Nanobody variants against an Acidithiobacillus Rrf2 regulator

The target was an Rrf2 family transcriptional regulator from Acidithiobacillus.

Target sequence: MMFSKSSECALRAMIYIAARKPGTPVLSRDVAEYLGMPIQCITKIMRGLAKRGLLESLKGRGGGFVLTRNADSLNILDVVEAVEGRLTPHCLLGLKVCADETACPVHCQWAQLRGQEMEVLRQQSIGAMAQMLFASPGNLA

Starting nanobody, numbered sequentially: QLQLVESGGGLVQAGGSMRLSCAASRNVDIFVMGWHRQAPGKQRELVAKIFDERTYYADSVKGRFTISRDNTKNTVYLQMNSLKVEDTAVYYCAALGAGLLFLYWGQGTQVTVSS

The two are predicted to dock like this:
């Protein structure tokens, strides 16, 4: 629903960077090769993440991108909002408020579902995901 | 393109030791590097993998095998100690991508453990 291809790529890039030894600058071409994705797509995503403050671009020899914060302090929602913009709960039918006199129980249930979805995304840190993916026994997908 | 070439295999008596090498045509520090093996009549299985300072071992080899790397030589090693007849297999070096697909494979090296 809220995961565009750009958001999925950004998440996978951030998880890869978090899986590298802390402080190791990561090049866009290395991310692109690791993910099997076009370099121009990854470059655009990495520059966007840096513009939104999730990555810092280090220039010069041995440069690349590093996380701006500890990977355990970044969550999935942080990355998705950096790509998509702030996610706000909206009424499915366009109403601005759920009130007792409204005839739209779907609005209240929808708002509750969206809140739960956002909470799940906040609970999952990028660092935890990086650690879990490597610790897997090596099964393919 | 990345090319991987295994070496160091051969015949060894049970209880012995052997070190396999995987020479890469370029730097492989961006990949999860791994060793797999395929015994006669069995499916290929993961033996060990390494990424930066993290390692993983299959239960069947834990405590006996050690994976390591020398990035200055673009080489990944598998030190195999206390070898058993059931370790007999073709051993393959591989580089793993984020889709959990091995993107590059070597041609393999035969390890035979005799009783």
């Amino acid at each position: 629903m809220m995961f565009s291809k750009s958001s999925e790529c950004a998440l996978r890039a951030m998880i890869y960077i978090a899986a590298r030894k802390p402080g190791t600058p990561v090049l866009s071409r290395d991310v692109a090769e690791y993910l099997g994705m076009p370099i121009q797509c990854i470059t655009k995503i990495m520059r966007g993440l840096a513009k939104r403050g999730l990555l810092e671009s280090l220039k010069g020899r041995g440069g690349g991108f590093v996380l701006t914060r500890n990977a355990d302090s970044l969550n999935i929602l942080d990355v998705v909002e950096a790509v998509e913009g702030r996610l706000t709960p909206h009424c499915l039918l366009g109403l601005k408020v759920c009130a007792d006199e409204t005839a739209c129980p779907v609005h209240c249930q929808w708002a509750q579902l969206r809140g739960q979805e956002m909470e799940v995304l906040r609970q999952q840190s990028i660092g935890a995901m990086a650690q879990m993916l490597f610790a897997s026994p090596g099964n393919l997908a | 393109q990345l090319q991987l070439v295994e070496s160091g295999g051969g015949l060894v008596q049970a209880g012995g030791s052997m070190r396999l090498s995987c020479a890469a045509s370029r730097n492989v520090d961006i990949f999860v590097m791994g060793w797999h093996r395929q015994a006669p009549g069995k499916q290929r299985e993961l033996v060990a993998k390494i990424f930066d300072e993290r390692t993983y071992y299959a239960d069947s080899v834990k405590g006996r095998f050690t994976i390591s790397r020398d990035n200055t030589k673009n080489t990944v090693y598998l030190q195999m100690n206390s070898l058993k007849v059931e370790d007999t297999a073709v051993y393959y070096c591989a580089a793993l991508g984020a889709g959990l697909l091995f993107l590059y494979w070597g041609q393999g090296t035969q390890v035979t453990v005799s009783s």

All structures and outcomes described here were computed, and none was confirmed by measurement.

The first variant combined D29K and I30V in CDR1 and was favored by the calculation, becoming the parent. Binder Asp29 had only grazed target Arg20, whereas Lys29 formed a salt bridge with target Asp30. Binder Val30 kept isoleucine's backbone hydrogen bond to target Tyr16 and its packing against target Asp30 and Glu33. Elsewhere, binder Lys49 gained a hydrogen bond, while Phe31 and Ala98 gave up contacts. The new charge pair may explain the gain, but neither substitution was tested alone.

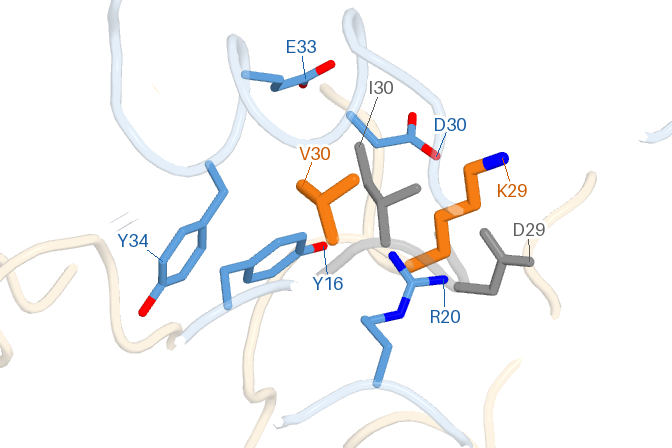
I30V and D29K with target Tyr16, Arg20, Asp30, Glu33 and Tyr34, showing old side chains in gray, new ones in orange and target residues in blue. In every panel, a dashed line is a polar contact in that particular model; a bond that most other predictions lack is treated as absent in the text.

With V30L, predicted affinity was far lower. Valine had fitted against target Asp30 and Glu33, but the leucine variant could not be placed reliably. Unlike valine and isoleucine, leucine branches farther from the backbone, a shape that may fit poorly here.

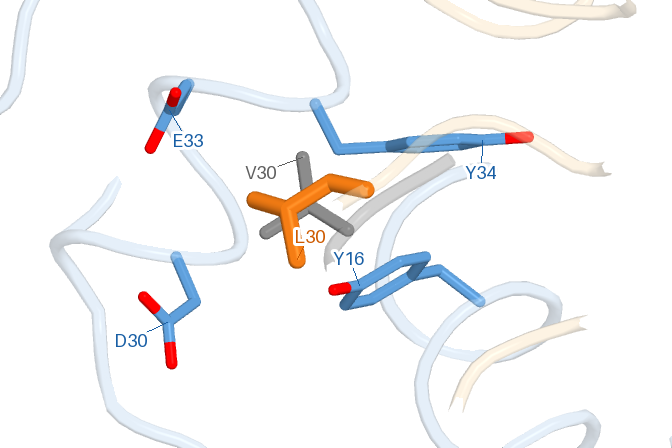
V30L with target Tyr16, Asp30, Glu33 and Tyr34.

N27D in CDR1 was disfavored. Binder Asn27 had rested against target Glu33, so aspartate may have introduced charge repulsion, although the variant's position was too uncertain to show this.

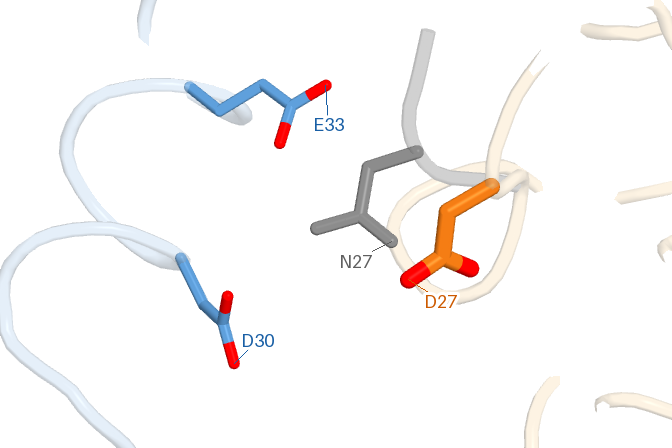
N27D with target Asp30 and Glu33.

D52Y in CDR2 made the modelled interface deteriorate sharply. Aspartate had formed a salt bridge with target Arg20 and a hydrogen bond to the backbone of target Lys21. Tyrosine removed the charge and added bulk, perhaps explaining why no dependable complex emerged.

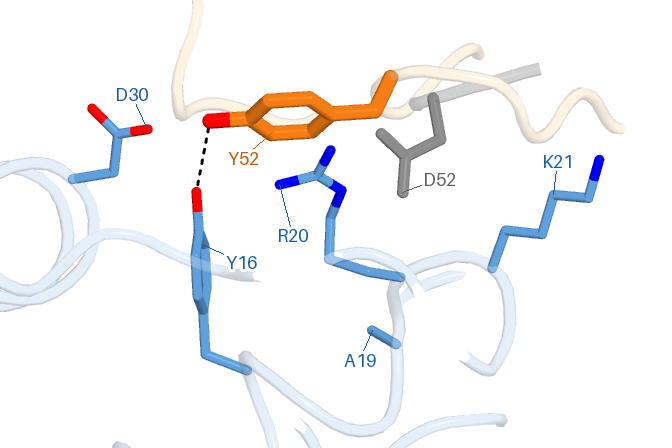
D52Y with target Tyr16, Ala19, Arg20, Lys21 and Asp30.

V30F was strongly disfavored by the calculation, which found no clear binding mode. An aromatic ring was probably too large for the space that valine occupied beside target Asp30 and Glu33.

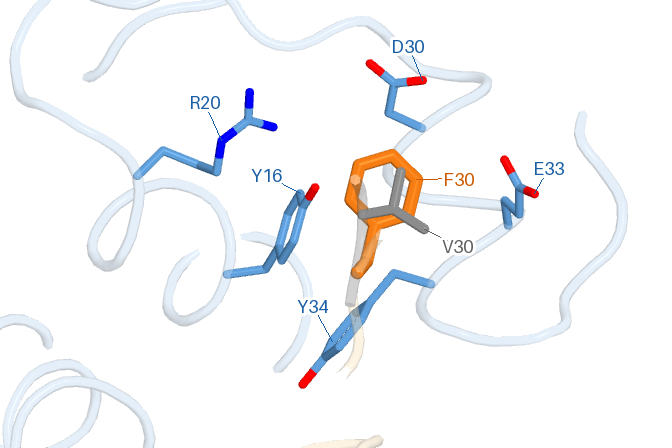
V30F with target Tyr16, Arg20, Asp30, Glu33 and Tyr34.

Pairing F51I in CDR2 with L100Y in CDR3 lowered predicted affinity. Binder Phe51 had nestled among target Tyr16, Ala19, Arg20 and Phe134, and binder Leu100 had touched target Leu133. The nanobody now docked differently, with Ile51 just brushing target Met132 and Tyr100 making no lasting contact. Loss of the ring at 51 was a plausible cause, though not an isolated one.

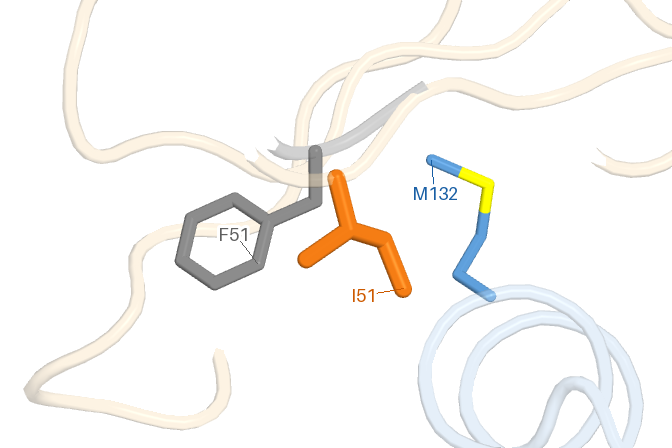
F51I with target Met132, the parent overlaid on the new pose.

V28A in CDR1 together with L100G was heavily disfavored. Binder Val28 had made no persistent target contact, while Leu100 had lain against target Leu133. The variant gave no trustworthy pose, and this result alone could not separate the two substitutions.

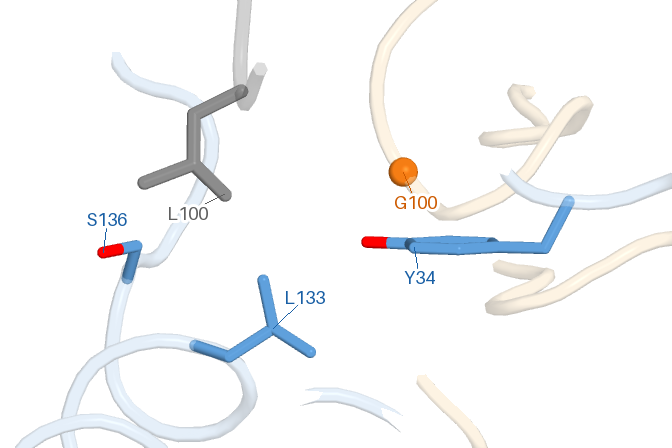
L100G with target Tyr34, Leu133 and Ser136, the variant overlaid on the parent's pose.

When V30A was combined with T55F in CDR2, predicted affinity fell far below that of the parent, and no reliable pose was found. Alanine probably lost valine's packing against target Asp30 and Glu33, while phenylalanine added bulk where binder Thr55 had only skimmed target Phe134. Either could have been responsible.

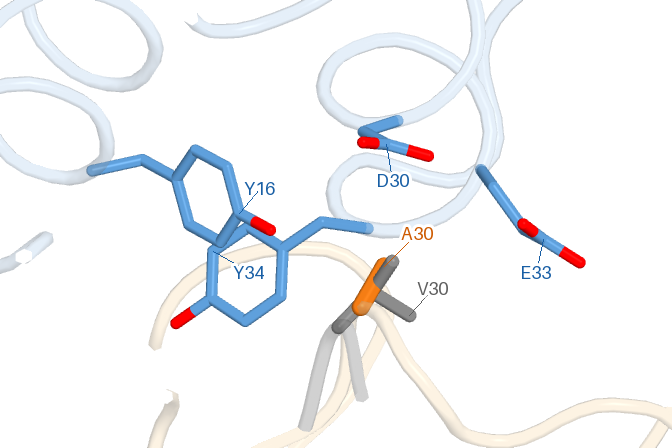
V30A with target Tyr16, Asp30, Glu33 and Tyr34.

L100G alone raised predicted affinity and was carried forward. Glycine gave up the contact with target Leu133, while binder Phe31 regained packing against target Glu33, possibly because a more flexible CDR3 let the loops settle. This suggested that the earlier drop with V28A and L100G came from V28A, alone or in combination. Binder Val28 may support the shape of CDR1.

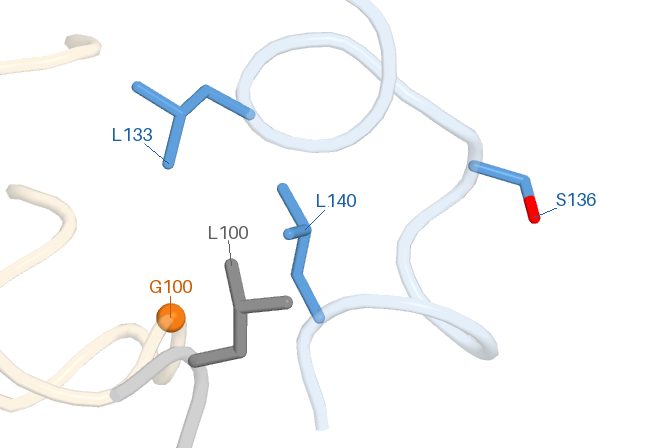
L100G with target Leu133, Ser136 and Leu140.

F31Y in CDR1 left predicted affinity essentially unchanged, and the parent was retained. Phenylalanine had contacted target Glu33 and Tyr34. Tyrosine added a hydrogen bond to Glu33 but lost the Tyr34 contact, apparently an even trade.

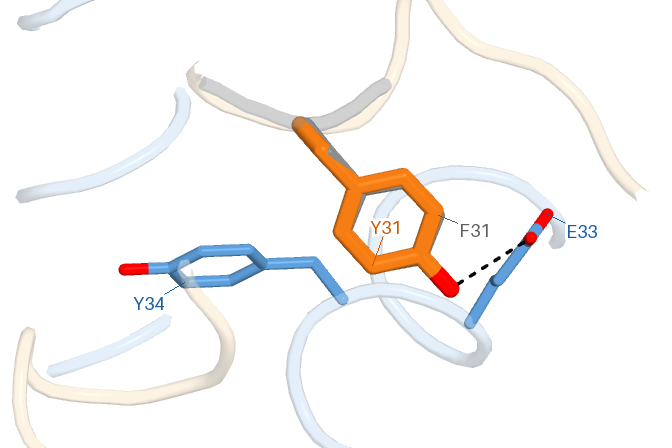
F31Y with target Glu33 and Tyr34.

With V30R and the CDR2 substitution R54Y, the modelled interface deteriorated. Binder Val30 had sat against target Asp30, Glu33 and Tyr34, while binder Arg54 had hydrogen-bonded to the backbone of target Ala19 and leaned on Phe134. The nanobody adopted another pose in which neither new residue held a contact. Arginine may be too long for position 30 despite the nearby acids, but R54Y could also have contributed.

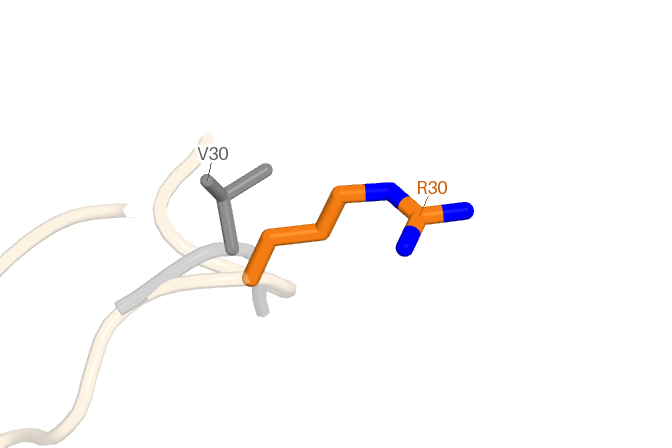
V30R, with the parent overlaid on the new pose.

F31Y combined with Y56D in CDR2 was favored, and both entered the parent. Tyr31 again hydrogen-bonded to target Glu33, and Asp56 touched target Phe134 as tyrosine had. Because F31Y alone had been neutral, the gain pointed to Y56D, at least alongside Tyr31. The contacts did not explain why.

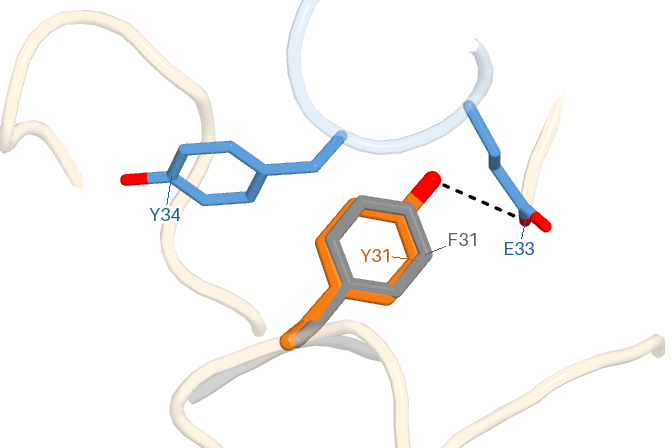
F31Y with target Glu33 and Tyr34.

N27Y with F51P gave lower predicted affinity. Binder Asn27 had lightly touched target Asp30 and Glu33, whereas Phe51 had filled the patch between target Tyr16 and Phe134. The pose changed, and neither replacement engaged the target consistently. Proline lacks the aromatic surface and may distort CDR2, though its effect was not isolated.

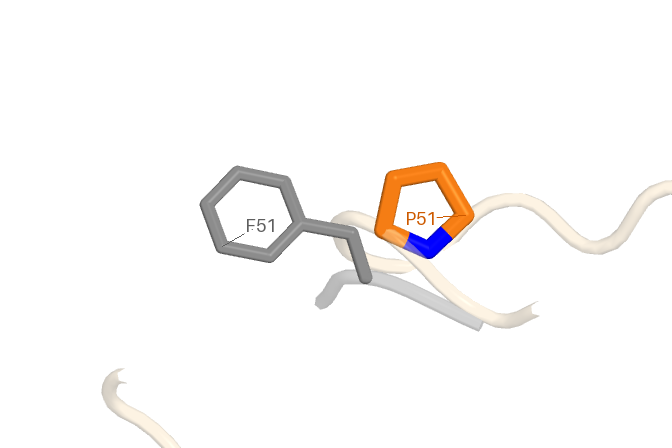
F51P, with the parent overlaid on the new pose.

D52S with L101K in CDR3 was disfavored. Ser52 kept the hydrogen bond to the backbone of target Lys21 but lost the salt bridge to Arg20. The nanobody shifted, and its Lys49 and Arg54 came away from target Phe134. Binder position 101 had no stable contact before or after, making the lost charge pair the likelier cause.

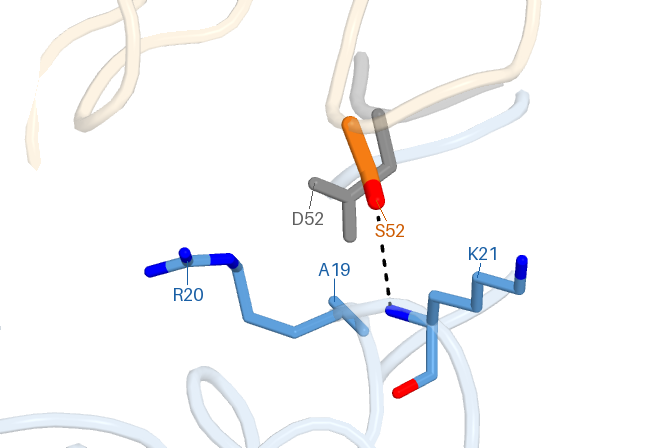
D52S with target Ala19, Arg20 and Lys21.

L96A in CDR3 improved the modelled interface and was kept. Alanine preserved the contact with target Pro137, while binder Val32 gained packing against Pro137 and framework Leu46 against target Gly138. The smaller side chain probably let this target loop approach more closely. Binder Lys29 also came near the like charge of target Arg20.

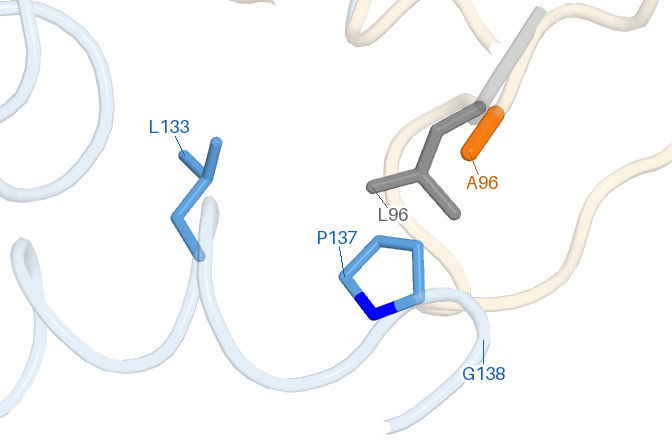
L96A with target Leu133, Pro137 and Gly138.

K29D with A98G in CDR3 made little difference to predicted affinity and was not adopted. Binder position 29 exchanged its salt bridge with target Asp30 for one with Arg20, relieving the like-charge approach. Gly98 replaced alanine's packing against target Tyr34 and Leu35 with a backbone-to-backbone hydrogen bond to Tyr34. The gains and losses may have cancelled.

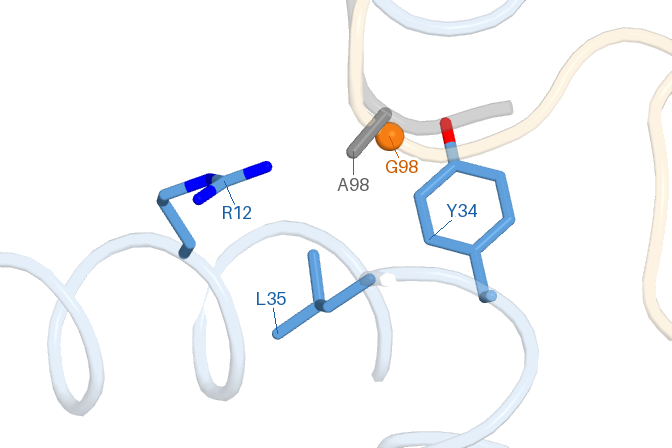
A98G with target Arg12, Tyr34 and Leu35.

F51K lowered predicted affinity steeply. Phenylalanine had contacted target Tyr16, Ala19, Arg20, Leu133 and Phe134, whereas the lysine variant had no convincing placement. A positive charge probably suited neither this largely hydrophobic patch nor its arginine.

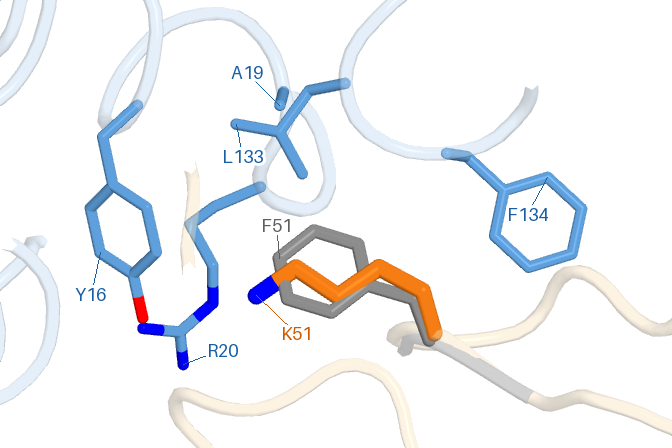
F51K with target Tyr16, Ala19, Arg20, Leu133 and Phe134, the variant overlaid on the parent's pose.

The best design carried D29K, I30V, F31Y, Y56D, L96A and L100G. Its interface was modelled with confidence, and its predicted affinity was far higher than that of the starting nanobody.

Final sequence: QLQLVESGGGLVQAGGSMRLSCAASRNVKVYVMGWHRQAPGKQRELVAKIFDERTDYADSVKGRFTISRDNTKNTVYLQMNSLKVEDTAVYYCAAAGAGGLFLYWGQGTQVTVSS

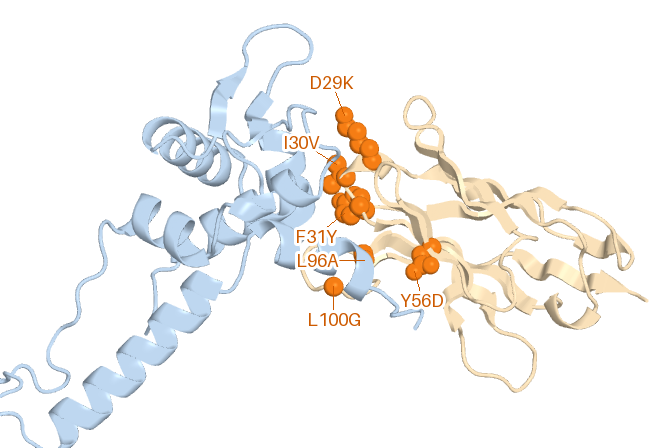
The final complex, with the target in pale blue, the binder in pale orange and side chains that differ from the start as orange spheres.

The predictions favored an interface carried mainly by CDR1 and CDR2. Its core was an aromatic Phe51 against the target's Tyr16 and Phe134 patch, an acidic Asp52 paired with target Arg20, and a compact, beta-branched residue at binder position 30. Binder Lys49 and Arg54 supplied hydrogen bonds to the target backbone, and Glu53 paired with target Lys21. Binder position 29 found a partner with either charge, position 31 accepted phenylalanine or tyrosine, and aspartate was preferred at 56 alongside Tyr31. In CDR3, small residues were favored at 96 and 100. The calculations argued against leucine or bulkier residues at binder position 30, an acid at 27, replacing Phe51 or Asp52, and probably trimming Val28.